The starting design was a 69-residue minibinder with two helices, set against a largely helical target, a DUF3907 domain-containing protein from Bacillaceae. Every structure and binding outcome described here was computed, and none was measured.

Target sequence: MSAELIAQIESIDEQIAAIESDLTDFLNHQCVDTILEDEELIDEEYIQSVLKQLRFLEVYCSEGCKALRKLKKHDHLNQEIIDKVFKGIYFKCVTEFFTPKDDLWYEDSRASYADKCSIDLQHKSGVEIEALICKIEPRFQTVREEIDYLEIK

Starting design: DEDDEDVEFNDEDYGLEEFFDEAHDFLEEWAEVLLLDDDDDDDDDETFDQYWRKFKRRVRRRFKKQFDV

Co-folded model of the target and the binder:
């Protein structure tokens, strides 16, 4: 395995692990009730759906970290297996964040140009969810760019 | 014992049934990687079925904590 590929595995692992850590900390300390207490006009079902999506992302990021660490530890694996891991992370972590099911939120690709978080929530969600999403969004951007650079065709 | 406590947690009520179906297919494609042995412990010959059961248990536990089940 090339030194460049090893460095790319380590970089993506670092980003995904940080995302997972932020998601775990948030989801273990926030629930529908704590979020609703801070905001007057929040749709409870929307918040439940957002928290559920964030939990799915945490789970897939956790599995992605496990897979990346296995790749690094077993450095004689063939390229097909390595490509499967990166494709899975891209599909289940990156794409699910920027294009979630049920249009829970959407990406405004022009926001990065203005140094703003690219995620627009469909409904009012409160400062805690907004802060979390905007905290993890740059890391998902980095992972997307790094996997795109690998050109896994 | 085969998780008799699952009677208290219904996957369908929290939308986990579809998630588990999708995750099963996805993780099975990664099984060759995920099941690689990191230790020299002979008890680490985990099958995908064993990994999958542990995965579902972790997810159910996380949802219980978050949605006050």
């Amino acid at each position: 395995m090339s030194a460049e590929l090893i460095a790319q595995i380590e970089s993506i692992d670092e980003q995904i692990a940080a995302i997972e850590s932020d998601l775990t900390d948030f989801l273990n300390h926030q629930c529908v009730d704590t979020i609703l207490e801070d905001e007057e006009l929040i749709d409870e079902e929307y918040i439940q759906s957002v928290l559920k999506q964030l939990r799915f992302l945490e789970v897939y990021c956790s599995e992605g970290c496990k897979a990346l660490r296995k790749l690094k530890k077993h450095d004689h694996l063939n390229q097909e297996i390595i490509d499967k891991v990166f494709k899975g992370i891209y599909f289940k972590c990156v794409t699910e964040f920027f294009t979630p099911k049920d249009d829970l939120w959407y990406e405004d690709s022009r926001a990065s140009y203005a140094d703003k978080c690219s995620i627009d929530l469909q409904h009012k969600s409160g400062v805690e969810i907004e802060a979390l999403i905007c905290k993890i969004e740059p890391r998902f951007q980095t992972v997307r760019e790094e996997i795109d650079y690998l050109e896994i065709k | 014992d085969e998780d008799d406590e699952d009677v208290e947690f219904n996957d369908e009520d929290y939308g986990l049934e579809e998630f588990f179906d999708e995750a099963h297919d996805f993780l099975e494609e990664w099984a060759e990687v995920l099941l690689l042995d990191d230790d020299d412990d002979d008890d680490d010959d985990e099958t995908f079925d064993q990994y999958w059961r542990k995965f579902k248990r972790r997810v159910r536990r996380r949802f219980k904590k978050q949605f006050d089940v």

The binder's first helix ran along the target from Phe56 and Tyr60 to Ala67 and Val85, and the acidic loop after it reached the target's Lys70, Lys73 and His74. The second helix covered the target's Lys52, Arg55 and Val59. Between the two helices lay the target's Glu63.

The first variant was W30L/R62K. Binder Trp30, in the first helix, lay against the target's Glu63, Gly64, Ala67, Val85, Gly88 and Ile89 and hydrogen-bonded to the Lys84 backbone. Binder Arg62, in the second, formed a salt bridge with target Glu58 beside the like-charged Arg55. Under these edits, the predicted interface became stronger. Leu30 touched only target Lys84 and Val85, Lys62 kept the arginine's partners, and binder Glu22 gained a salt bridge to target Lys92, though near the acidic Glu96. A smaller side chain may have let the helix settle better, but neither edit was tested alone. This became the running best.

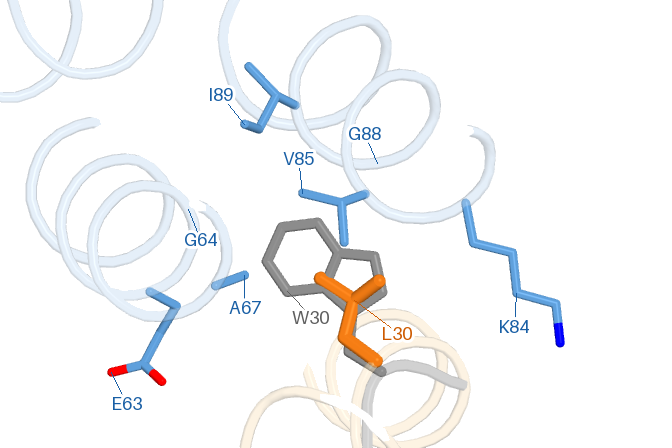
W30L, with the old side chain in gray, the new one in orange, and target residues, including Ala67, Lys84 and Val85, in blue. Here and below, any dashes link polar atoms that lie close in one sampled model; the description keeps to bonds found in a majority of the models.

In E29Q/V59T, first-helix Glu29 had formed a salt bridge with target Lys84, and second-helix Val59 had rested on the target's own Val59. For this binder, the pair was predicted to be binding-neutral. Both new residues only grazed those partners, suggesting that neither contact mattered much. The edits were dropped.

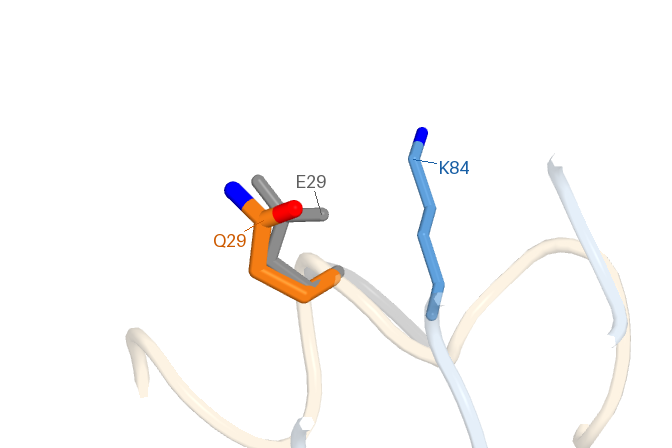
E29Q beside target Lys84.

E29Q/K65R again neutralized the partner of target Lys84 and also replaced second-helix Lys65, which had no stable contact. Computed affinity stayed level with the running best. Gln29 skimmed Lys84 and Arg65 found no partner, so the salt bridge again looked dispensable. Neither edit was kept.

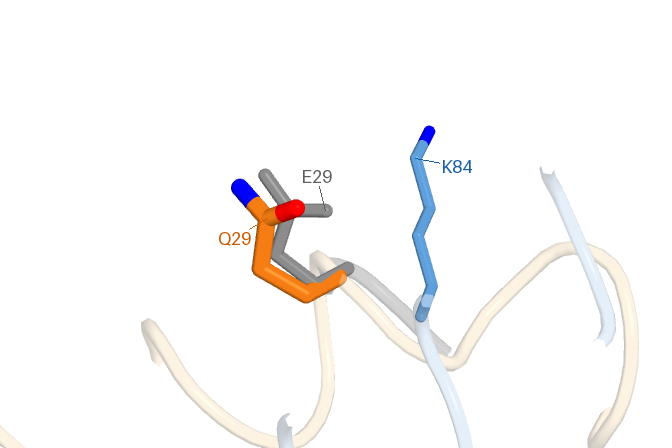
E29Q and nearby target Lys84.

F19P/F63I replaced an aromatic residue in each helix: Phe19, on the target's Phe56, Val59 and Tyr60, and Phe63, on its Lys52, Arg55 and Phe56. This variant was expected to bind about as avidly as the running best. Pro19 retained only Phe56 and Ile63 lost it, but binder Phe20 and Val59 now reached that ring, and binder Gly15 made a backbone hydrogen bond to target Lys52. These neighbors perhaps compensated. The running best stood.

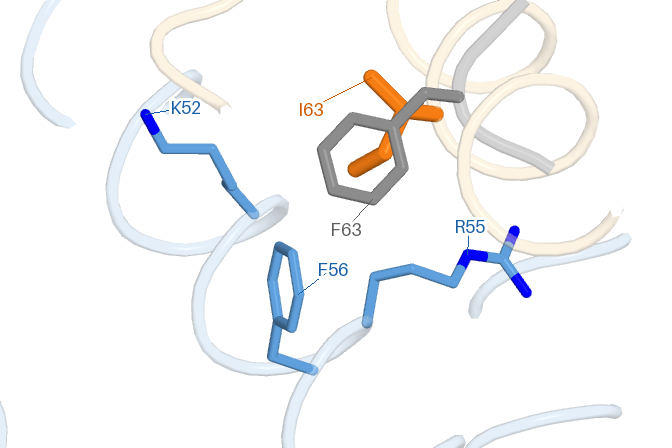
F63I with target Lys52, Arg55 and Phe56.

D38N/R58K altered loop Asp38, salt-bridged to target Lys70 and Lys73, and second-helix Arg58, salt-bridged to target Glu63 near Lys66. Relative to the running best, it did not alter the modelled association. Asn38 hydrogen-bonded to Lys70 and Lys58 preserved the bridge to Glu63, which probably sufficed. The pair was set aside.

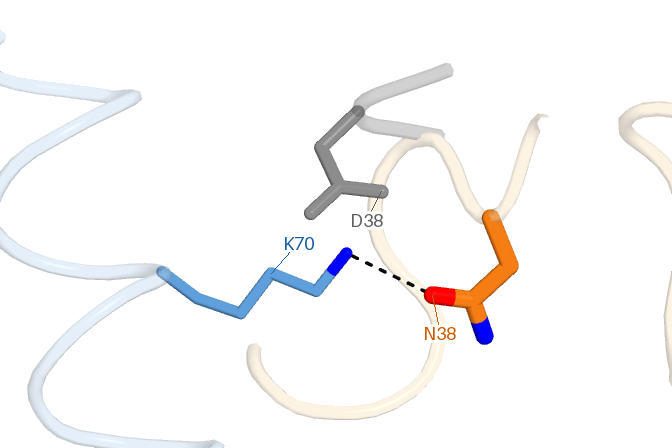
D38N near target Lys70, with the old binder laid onto the new pose.

D13K/F63L reversed the charge of loop Asp13, which had no lasting contact, and again replaced the ring lying on target Lys52, Arg55 and Phe56. It left the binder's predicted hold tighter. Lys13 stayed free, Leu63 touched only Arg55, and binder Phe67 gained target Val32. Leucine may have helped the helix end seat, yet the also smaller isoleucine had brought no gain alongside F19P, and the charge reversal could have contributed. Both edits were carried into the new running best.

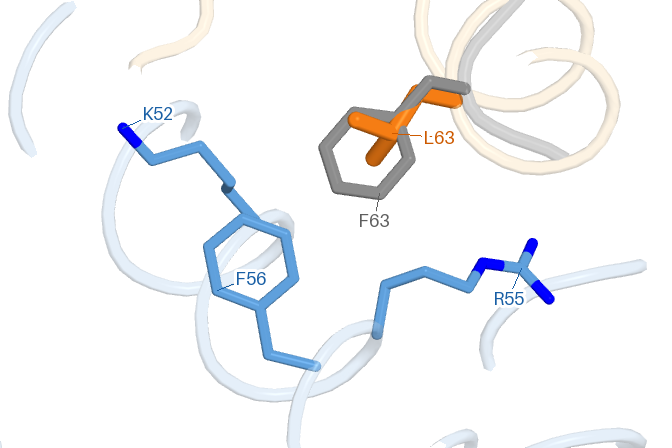
F63L with target Lys52, Arg55 and Phe56.

F19P/K65R changed binder Phe19, now on target Phe56 and Tyr60, and Lys65, now brushing target Asn28. The computed interface became neither stronger nor weaker. Pro19 kept Phe56, and binder Gly15 and Phe20 again filled in. Arg65 met Asn28 but approached the target's positive Arg55, while binder Phe67 left target Leu51 and Lys52. Gains and losses apparently balanced, and the variant was not adopted.

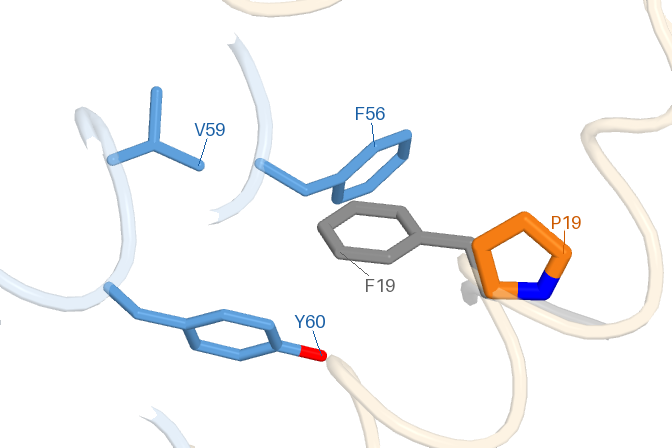
F19P with target Phe56, Val59 and Tyr60.

E32K/Y51K replaced first-helix Glu32, which leaned on target Ile81, and second-helix Tyr51, which touched and hydrogen-bonded to target Glu63. The pair was predicted to hinder binding. Lys32 scarcely reached Ile81, Lys51 made no steady contact despite the available acid, and binder Phe26 also lost Glu63. Losing the tyrosine's reach is a plausible cause, as is adding positive charge near a lysine-rich surface. Both edits were discarded.

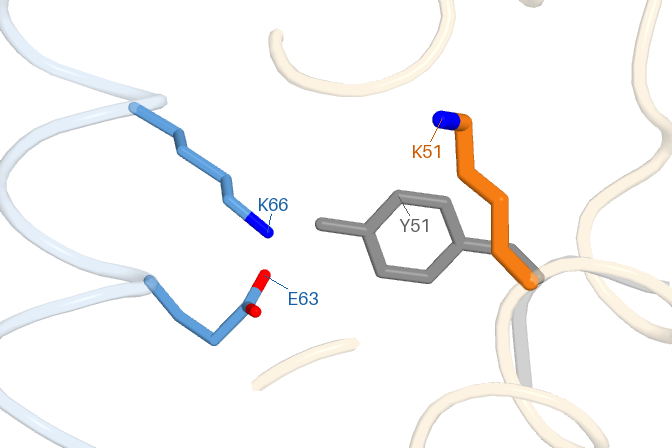
Y51K with target Glu63 and Lys66.

L30W/K62R restored the starting residues in place of binder Leu30, on target Lys84 and Val85, and Lys62, on target Arg55, Glu58 and Val59. Predicted affinity fell relative to the running best. Trp30 recovered its broad contacts, but Arg62 lacked Val59, and binder Glu18 and Glu22 lost target Lys101 and Lys92, respectively. Extra bulk may have cost contacts farther along the helix. The running best kept Leu30 and Lys62.

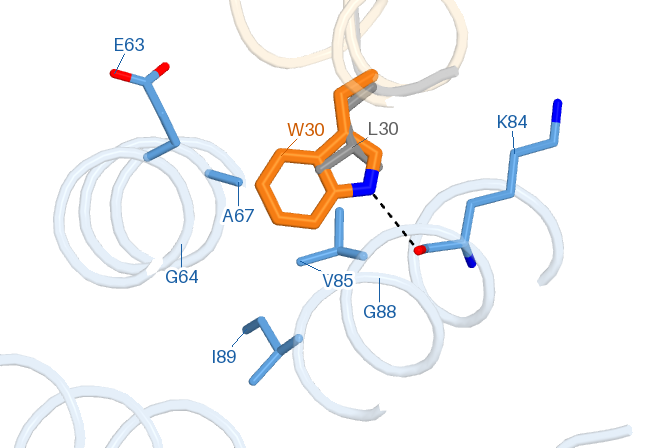
L30W among target Glu63, Gly64, Ala67, Lys84, Val85, Gly88 and Ile89.

F19W/L27R enlarged two first-helix residues, Phe19 on target Phe56 and Tyr60, and Leu27 on target Glu63. This binder was expected to bind less avidly than the running best. Trp19 added a hydrogen bond to Tyr60 and Arg27 a salt bridge to Glu63, yet the same Glu18 and Glu22 contacts disappeared. Larger side chains may again have shifted the helix, and the variant was rejected.

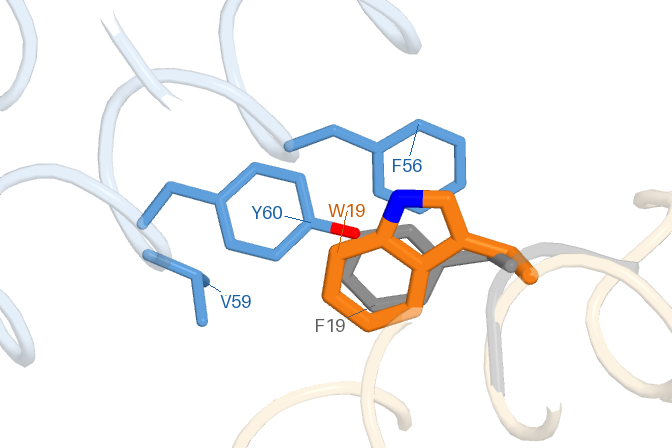
F19W with target Phe56, Val59 and Tyr60.

V59T/K65R revisited binder Val59, on target Val59, and binder Lys65, at the edge of target Asn28. The modelled association was unchanged. Thr59 and Arg65 made only glancing contact with those residues, and threonine's valine-like shape probably made it tolerable. Neither edit was retained.

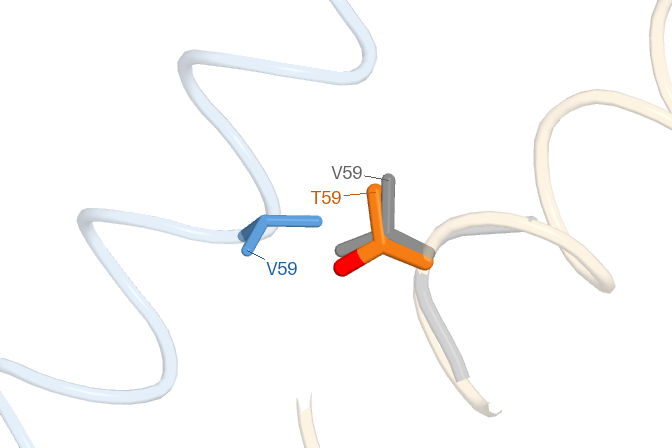
V59T opposite target Val59.

D6E/K65R changed loop Asp6, which had no regular partner, and binder Lys65, which grazed target Asn28. It left the predicted hold as it was. Neither new residue engaged the target steadily, as might be expected of charge-preserving edits outside the interface. The running best remained.

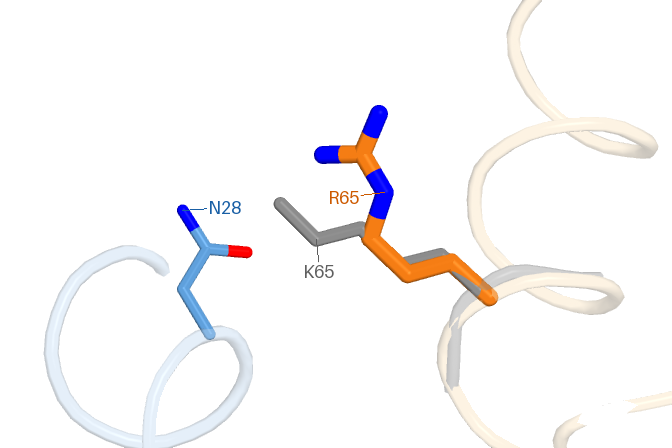
K65R near target Asn28.

D44N/K65R neutralized loop Asp44, also without a partner, and again replaced the lysine skimming target Asn28. The computed interface was about as strong as before. Asn44 stayed free and Arg65 hardly touched Asn28, so both positions seemed peripheral. These edits were dropped too.

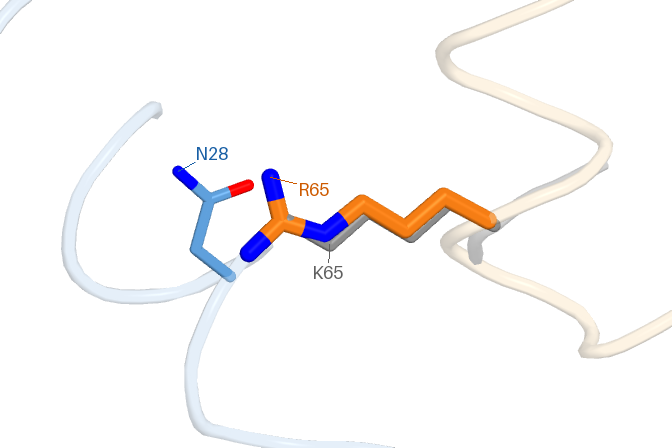
K65R and target Asn28.

E29D/D37S shortened binder Glu29, resting on target Lys84, and replaced loop Asp37, which made a backbone hydrogen bond with target His74. The pair was predicted to be binding-neutral. Both contacts faded to light touches, implying that they contributed little, and the running best was unchanged.

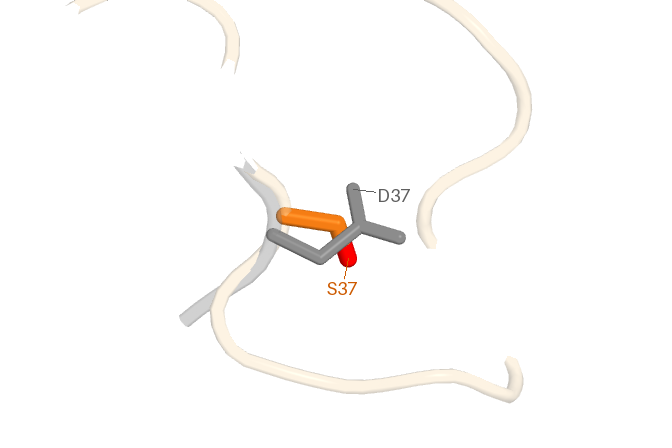
D37S, with no target residue close enough to be drawn.

L34P/V59A replaced Leu34, which lay on target Lys66 and Ala67 at the end of the first helix, and binder Val59, on target Val59. Predicted affinity fell sharply. Pro34 only brushed target Leu77, Ala59 lost contact, and binder Phe26, Leu30 and Glu32 lost target Glu63, Lys84 and Ile81, respectively. Proline lacks a backbone hydrogen-bond donor and may have distorted the helix, though the short alanine could share responsibility. The variant was discarded.

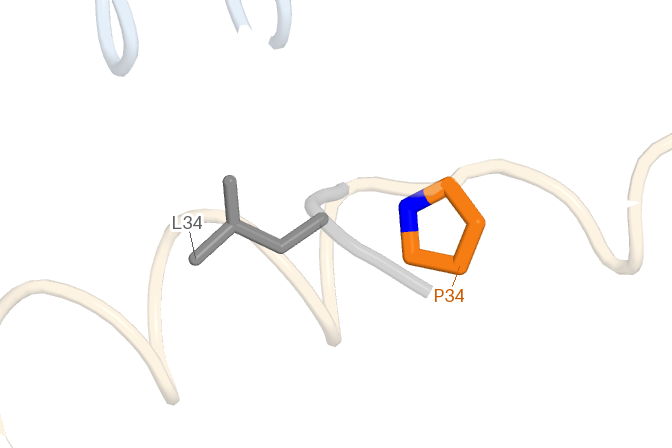
L34P, with the old binder laid onto the new pose and no target residue close enough to be drawn.

E29T/L34M changed binder Glu29, on target Lys84, and Leu34, on target Lys66 and Ala67. This variant was expected to bind about as avidly as the running best. Both new residues kept those partners, while binder Leu30 shifted toward target Ala67 and binder Glu22 traded its salt bridge to target Lys92 for a backbone hydrogen bond. Methionine, hydrophobic and comfortable in helices, apparently stood in for leucine. The edits were not carried forward.

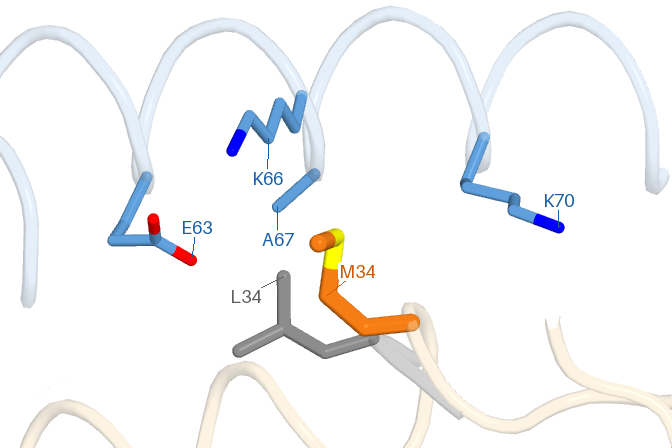
L34M with target Glu63, Lys66, Ala67 and Lys70.

The best design overall carried D13K/W30L/R62K/F63L. It was predicted to bind better than the starting design, with a confidently modelled interface.

Final design: DEDDEDVEFNDEKYGLEEFFDEAHDFLEELAEVLLLDDDDDDDDDETFDQYWRKFKRRVRRKLKKQFDV

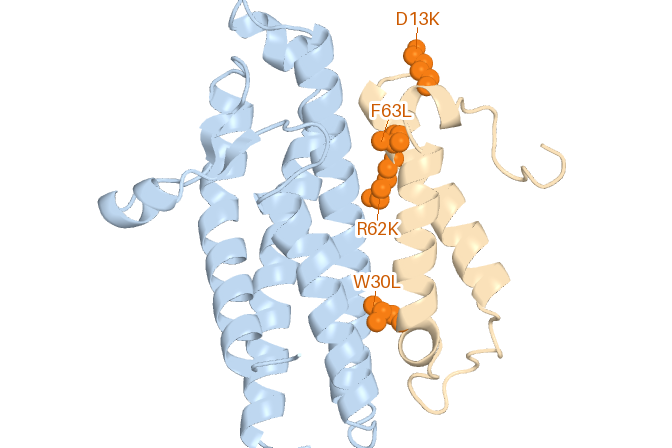
The final complex, with the target in pale blue, the binder in pale orange, and side chains that differ from the start as orange spheres.

For this target, the predictions favored a hydrophobic first-helix face of moderate bulk: binder Leu16, Phe19 and Phe26 over the target's Phe56 and Tyr60, Leu30 on its Val85, and leucine or methionine at position 34 on its Ala67. In the second helix they favored Tyr51 and a positive residue at 58 toward target Glu63, valine or threonine at 59, and Lys62 and Leu63 beside target Arg55. Binder Glu22 complemented target Lys92 and Lys101, whereas the acids at binder positions 29, 37 and 38 were replaceable. The predictions disfavored the bulkier pairs L30W/K62R and F19W/L27R, the lysines of E32K/Y51K and, most of all, L34P/V59A. Since edits always came in pairs, these preferences rested on combinations, and new local contacts did not guarantee stronger predicted binding.